The target was a DUF305 domain-containing protein from Bacillota.

Target sequence: MVAKATAPRRENVPRHILFSITGKDAILFSGQKKGGMPDMKNDDIELLREVQRNAEMGMHALEVINPKVYDDSMALMLARESFKYGELHDRARAVLLSKNQTPDPVNKVKQLMLTASIQGNTLLNSTTSHMAEMLIRGSSMGMTSLWKAMNRNEKADGQALELAGELLDFEENNIRELKRYL

Starting minibinder sequence: DLENKLDSKWFKEVIERFEDRLEFVEEEMEKTLEEYKGNPELAEKAEKKFEKIIEEIEELLEELKEVLEELEQ

In silico complex, binder last:
Amino acid sequence: MVAKATAPRRENVPRHILFSITGKDAILFSGQKKGGMPDMKNDDIELLREVQRNAEMGMHALEVINPKVYDDSMALMLARESFKYGELHDRARAVLLSKNQTPDPVNKVKQLMLTASIQGNTLLNSTTSHMAEMLIRGSSMGMTSLWKAMNRNEKADGQALELAGELLDFEENNIRELKRYL
Amino acid sequence: DLENKLDSKWFKEVIERFEDRLEFVEEEMEKTLEEYKGNPELAEKAEKKFEKIIEEIEELLEELKEVLEELEQ
């Protein structure tokens, strides 16, 4: 009967504050642009933008979380995840540029909203188990956003669909690896 | 402009919550340091942990307030 190795230190912190900030996390990972009129070229572009934005927010989340990680195996895993998010981001950006499309600029307001949400959940509890739970939720939200983008952009094909599928597979693997830390 | 108003409301609510949390942490620091006054080594470790948390909240509040000002012009 081991309480998780990471007994929470939340006895003096109201639950409502933590969960309210977490609720905004789902909005931050959903992407900011509604789909335009569906057609094959537009569908590719919109899906690529979703891949780019999703990977960018994943990288940012890991930037905020990294200084809090003390478990060596988790630190190595997250370093690999950060690299992979960067690779997917850069590939989606490159495909957009090759199609004469301007990649979305970094949304600093959304990044700060994500920073505040992560800090609100982790400043008083940065246990490995708690961080794993938060990261699993983040991956799930990213996958949900990507599935919604794929449903809105049904005619997307080629590189757009390949990159979206690769990001989905990556997030599924992240969740599987994170389960060991709960 | 509607997006900016929604973001501004969000930032105001979050700033208030972090200000409340800062007050909570400062109170907990005072209580803990009083509890540990007979053990300087534990008191120093606790103070260092609390001061780091306070610093992180204060830095975040500074950023949040700066962006809120930009959203409200």

All structures and binding effects described here were computed, and none was measured.

## Variant 1: L42E

L42E was predicted to be harmless. Neither leucine nor glutamate at this site on the binder's second helix kept a steady contact with the target, which may explain the indifference. The pose shifted, bringing binder E28 and F50 against target P8 and parting binder I57 from target L123. The starting sequence remained the working design.

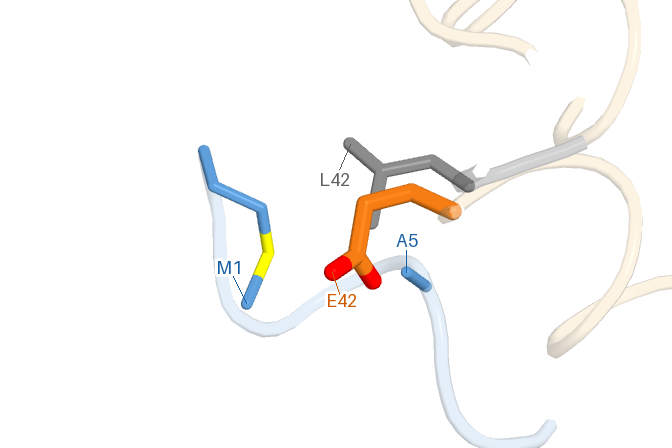
L42E near target M1 and A5, with the old side chain in gray, the new one in orange and target residues in blue. Dashes in these pictures mark polar contacts in a single prediction; the text goes by what most predictions agree on, which may be fewer bonds.

## Variant 2: F11Q+I53T+E63R

Predicted affinity decreased sharply with F11Q+I53T+E63R. Binder F11, on the first helix, had rested on the target's hydrophobic V109, L112 and M113. On the second helix, I53 had grazed target L123 and L124, and E63 had leaned on L112. The variant could not be placed reliably and was dropped. Polar glutamine seemed a poor match for that greasy patch, but no swap was isolated.

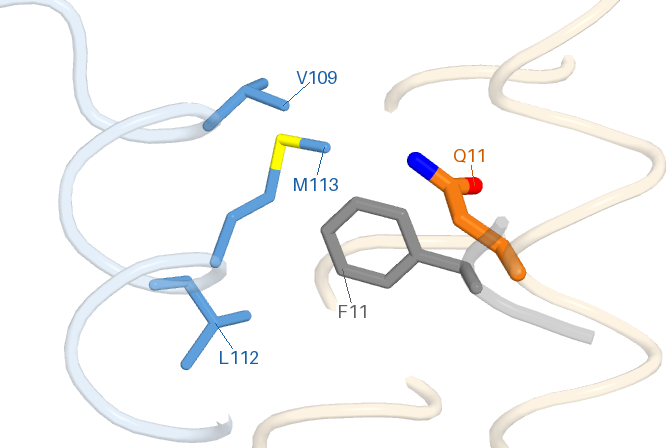
F11Q beside target V109, L112 and M113, with the variant overlaid on the earlier pose.

## Variant 3: V14F+F18V+E63Y

V14F+F18V+E63Y was predicted to be very harmful. Binder F18 had covered target A116, Q119 and G120, while V14 only brushed A116 and E63 met L112. Alanine and glycine leave room for a neighbor to lie close to a helix, and valine may have been too short to reach. With no dependable pose, this remained a guess, and the swaps were discarded.

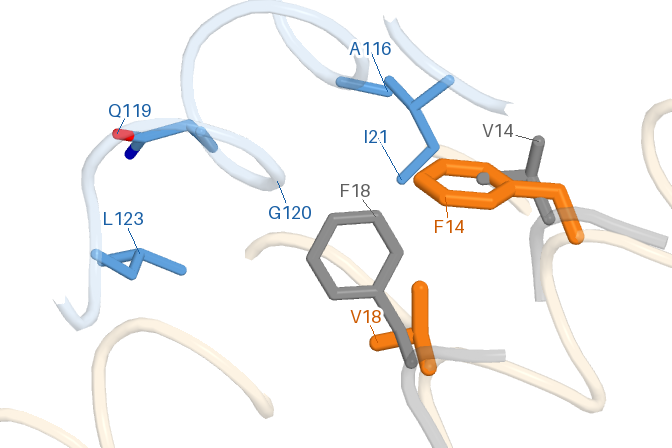
V14F and F18V near target A116, Q119 and G120, superimposed on the earlier pose.

## Variant 4: F11V+E28L+E63S

Computed binding went far down with F11V+E28L+E63S. Binder V11 kept the phenylalanine's contact with target M113 but lost V109 and L112. Binder S63 still touched target L112, and L28 gained target P8, while the shifted pose separated binder L60 from target Q119. Reduced coverage at position 11 was a plausible contributor, and the set was not kept.

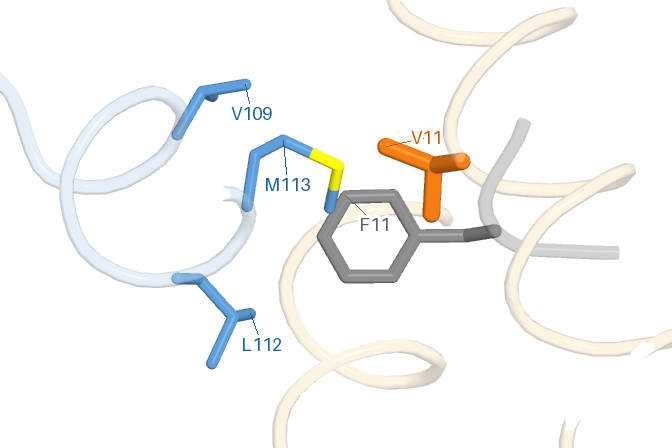
F11V with target V109, L112 and M113.

## Variant 5: F24R+L60Q+V67F

F24R+L60Q+V67F brought a large decrease in predicted affinity. Binder F24 had sat against target L124, L60 against A116 and Q119, and V67 against L112. The swaps put charge, polarity and extra bulk into these largely nonpolar contacts, and any of them could have been responsible. The model found no trustworthy arrangement, and the working design stood.

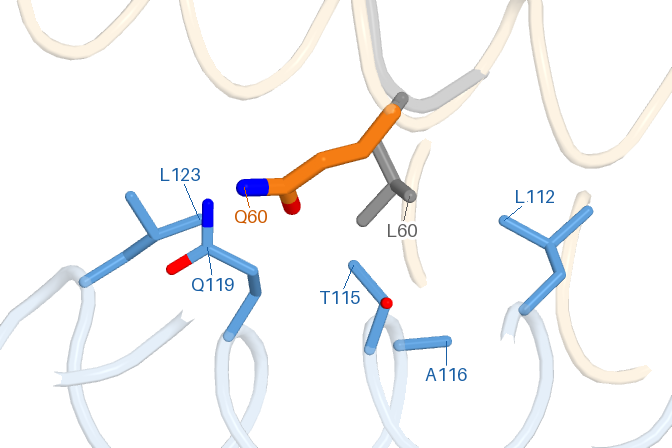
L60Q near target L112, A116 and Q119, shown on the earlier design's pose.

## Variant 6: F11L

On its own, F11L sent computed binding steeply down. Where phenylalanine had spanned target V109, L112 and M113, leucine only skimmed L112. The binder moved, with its D7 reaching target V109 and its I57 leaving target L123. Hydrophobicity alone was apparently insufficient here, pointing to a need for the ring's broad, flat face. F11 was retained.

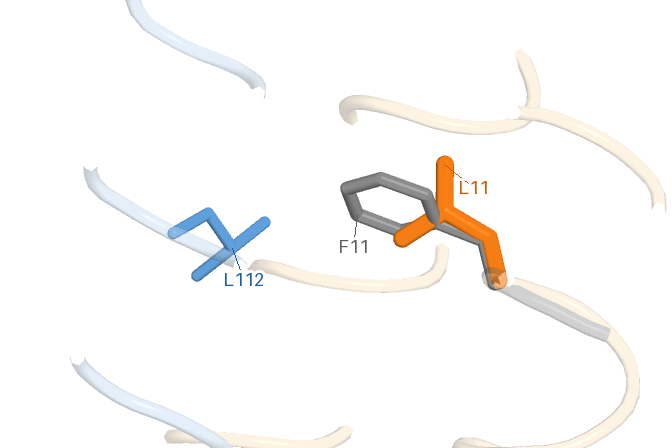
F11L beside target L112, with the old binder overlaid on the new pose.

## Variant 7: E28D+I57L+E63M

E28D+I57L+E63M was predicted to do considerable harm. Binder positions 57 and 63 still met target L123 and L112, respectively, and D28 came faintly into contact with target R9. The pose changed, adding binder V25 against target L124. These contacts did not explain the loss, and the variant was set aside.

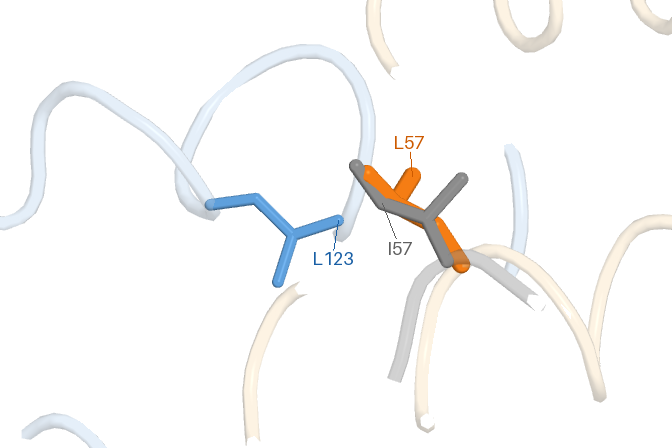
I57L next to target L123.

## Variant 8: L64M

Predicted affinity increased with L64M. Both side chains touched target L112 from the binder's second helix, but the pose adjusted. Binder E3 formed a salt bridge with target K110, binder W10 reached target A116, and binder F24 reached target P14. Unbranched, flexible methionine may have let the helices settle more comfortably. This variant became the working design.

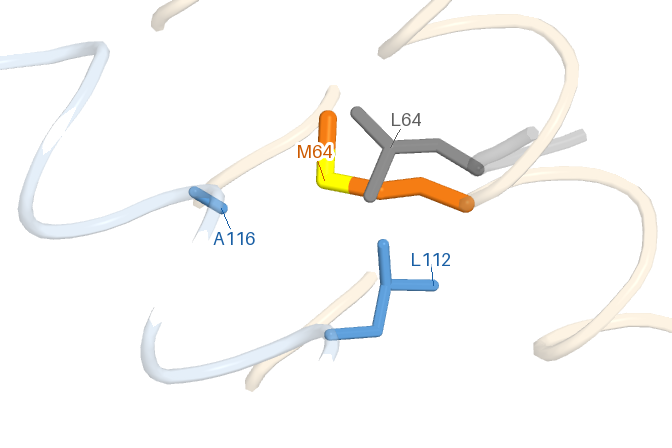
L64M with target L112 and A116.

## Variant 9: R21F

R21F lowered computed binding. In the working design, binder R21 hydrogen-bonded to the backbone of target I17 and G120 and lay against I17, L18 and L124. Phenylalanine touched I17, G120, L123 and L124 but could form no such bonds. Farther away, binder V14, F24 and I53 gained contacts, while D7 lost its salt bridge to target K110 and W10 and V67 lost packing. The rigid ring may have disturbed the overall fit, and it was not adopted.

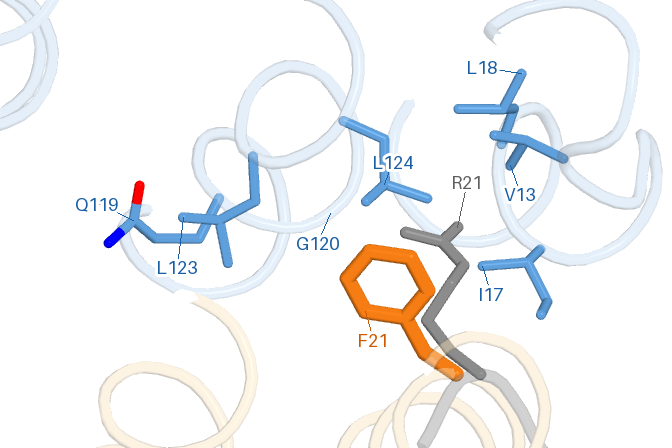
R21F among target I17, L18, G120, L123 and L124.

## Variant 10: E13L+R17T+F24Y

With E13L+R17T+F24Y, predicted affinity decreased greatly. Binder position 13 had no steady partner before or after, and T17 gave up the arginine's light touch on target I17, L18 and F19. Binder Y24 kept target L124 but lost V13 and P14 as the pose moved, and binder V25, I53 and V67 also lost contacts. A looser hold on the target's N-terminal region may have mattered, but the responsible swap was unclear. None was carried forward.

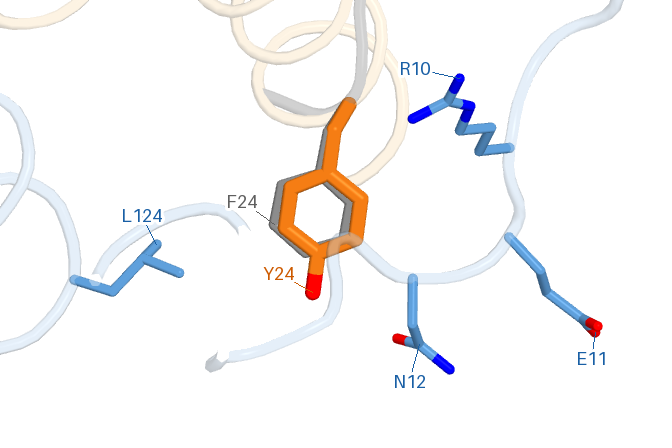
F24Y near target R10, E11, N12 and L124, with the old binder superimposed on the new pose.

## Variant 11: D7E+R21Y+E56S

D7E+R21Y+E56S left computed binding about level. Binder E7 preserved the salt bridge to target K110 and the contact with M113, and added V109. Binder Y21 lay on target L123 and L124 without the arginine's backbone hydrogen bonds, while S56 largely withdrew from L123. Gains and losses may have canceled, and the working design stayed the same.

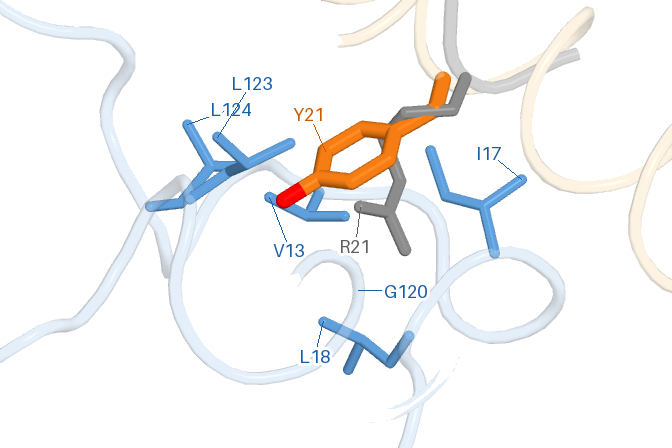
R21Y with target I17, L18, G120, L123 and L124.

## Variant 12: F18N+F24M+I53L

Computed binding fell a long way with F18N+F24M+I53L. The swaps removed the binder's rings from target A116, Q119 and G120 (F18) and from V13, P14 and L124 (F24), and reshaped another contact with L124 (I53). Losing both aromatic surfaces may have been too much, although no credible pose emerged to show it. The variant was rejected.

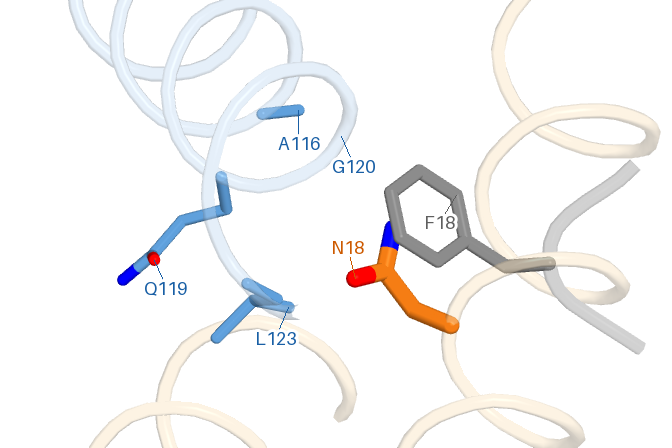
F18N near target A116, Q119, G120 and L123.

## Variant 13: F18Q+R21V+N39M

F18Q+R21V+N39M was predicted to be roughly neutral. Binder Q18 stayed on target A116 and hydrogen-bonded to Q119, perhaps because glutamine reaches farther than valine or asparagine. Binder V21 gave up the backbone hydrogen bonds and touched target I17 and I21, while loop position 39 still had no steady partner. The shifted pose gained a hydrogen bond from binder D20 to target H16 but lost binder E3's salt bridge, among other exchanges. The swaps were not kept, though they suggested that neither F18 nor R21 was indispensable.

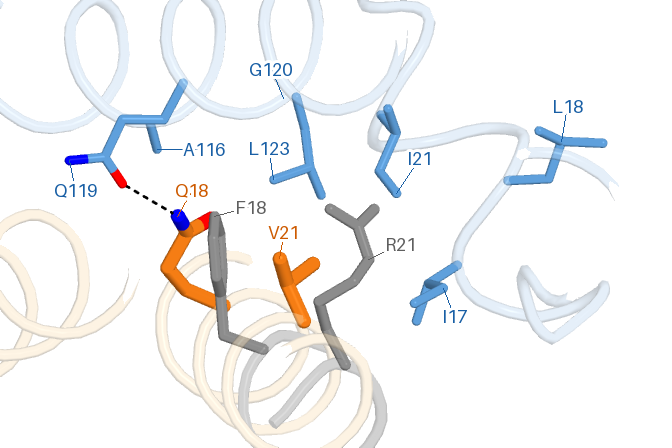
F18Q and R21V with target I17, I21, A116, Q119 and G120.

## Variant 14: F11Y

The single swap F11Y was predicted to be severely harmful. It added only a hydroxyl to the binder ring facing target V109, L112 and M113, yet no reliable pose remained. That patch may have offered neither room nor a hydrogen-bond partner for the polar group. The working design kept phenylalanine.

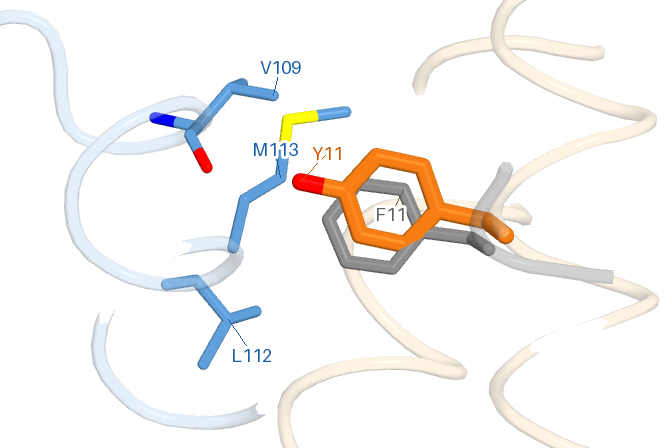
F11Y beside target V109, L112 and M113, overlaid on the earlier pose.

## Variant 15: M64F

Predicted affinity decreased with M64F. The ring kept methionine's contact with target L112 and added A116, but the pose moved. Binder L60 lost target A116, V67 lost target V109, and E3 lost its salt bridge to target K110. The stiffer, bulkier side chain may have gained its contact at its neighbors' expense, so M64 stayed.

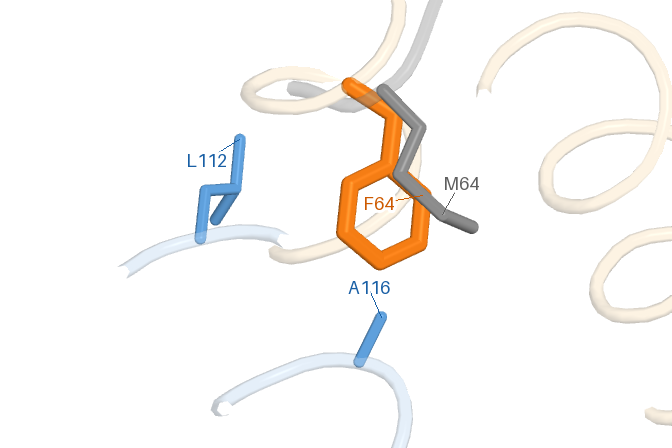
M64F against target L112 and A116.

## Variant 16: D7Q+R21M+F24Y

Computed binding went up with D7Q+R21M+F24Y. Binder M21 traded the arginine's backbone hydrogen bonds for packing across target I17, F19, G120, L123 and L124. Binder Y24 kept target V13, P14 and L124 and added I17, and binder K49 reached target T6. Binder Q7 stayed on target M113, although the salt bridges to K110 were lost, as were contacts from binder I53 and I57.

Better nonpolar packing between the target's N-terminal region and the end of its 109–120 helix may have outweighed those losses. No swap could be credited alone, and F24Y had also been part of the unfavorable variant 10. This became the working design.

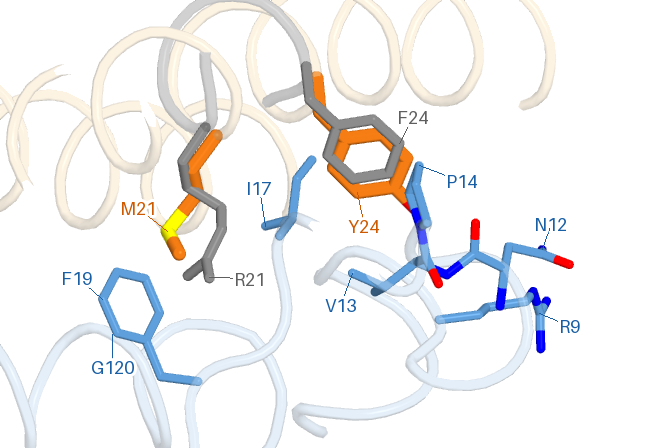
R21M and F24Y with target V13, P14, I17, F19 and G120.

## Variant 17: V25L

V25L made little difference to predicted affinity. The longer side chain kept target L124 and reached P8, and binder I53 and I57 gained contact with target L123. Binder M21, however, lost target G120 and L123, suggesting that packing had merely been redistributed. V25 was retained.

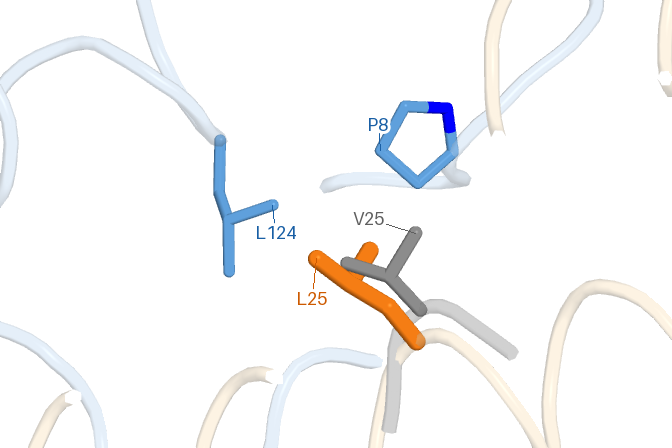
V25L with target P8 and L124.

## Final design and the target's preferences

The best design was variant 16, carrying D7Q+R21M+F24Y+L64M. Its interface was modelled with confidence, and its predicted affinity was far above that of the start.

Final sequence: DLENKLQSKWFKEVIERFEDMLEYVEEEMEKTLEEYKGNPELAEKAEKKFEKIIEEIEELLEEMKEVLEELEQ

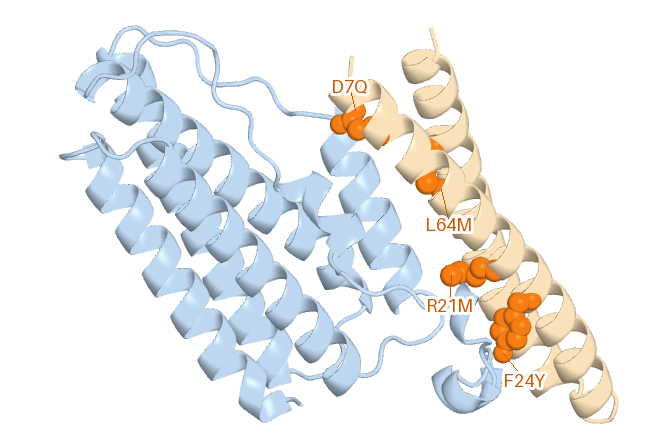
The final complex, with the target in pale blue, the binder in pale orange and the side chains changed from the start as orange spheres.

The predictions favored close, mostly nonpolar packing along the target's 109–120 helix. The clearest preference was for phenylalanine at binder position 11, over target V109, L112 and M113. Beside target L112, binder position 64 did best with flexible methionine, flanked by E63 and V67. Position 18 covered target A116, Q119 and G120 with phenylalanine, though glutamine was tolerated in one combination.

Toward target L123, L124 and the N-terminal region, the favored combination placed methionine at binder position 21 and tyrosine at 24, with binder V14 and R17 also meeting target F19. Polar contacts included binder E13 with target K24 and binder E56 with target Q119, while salt bridges to target K110 appeared dispensable.

The predictions argued against smaller or more polar side chains at binder position 11, even leucine or tyrosine, and against phenylalanine at 21 or 64. Every variant that changed binder E63 also fared much worse, but always alongside other swaps, so its own role remained uncertain.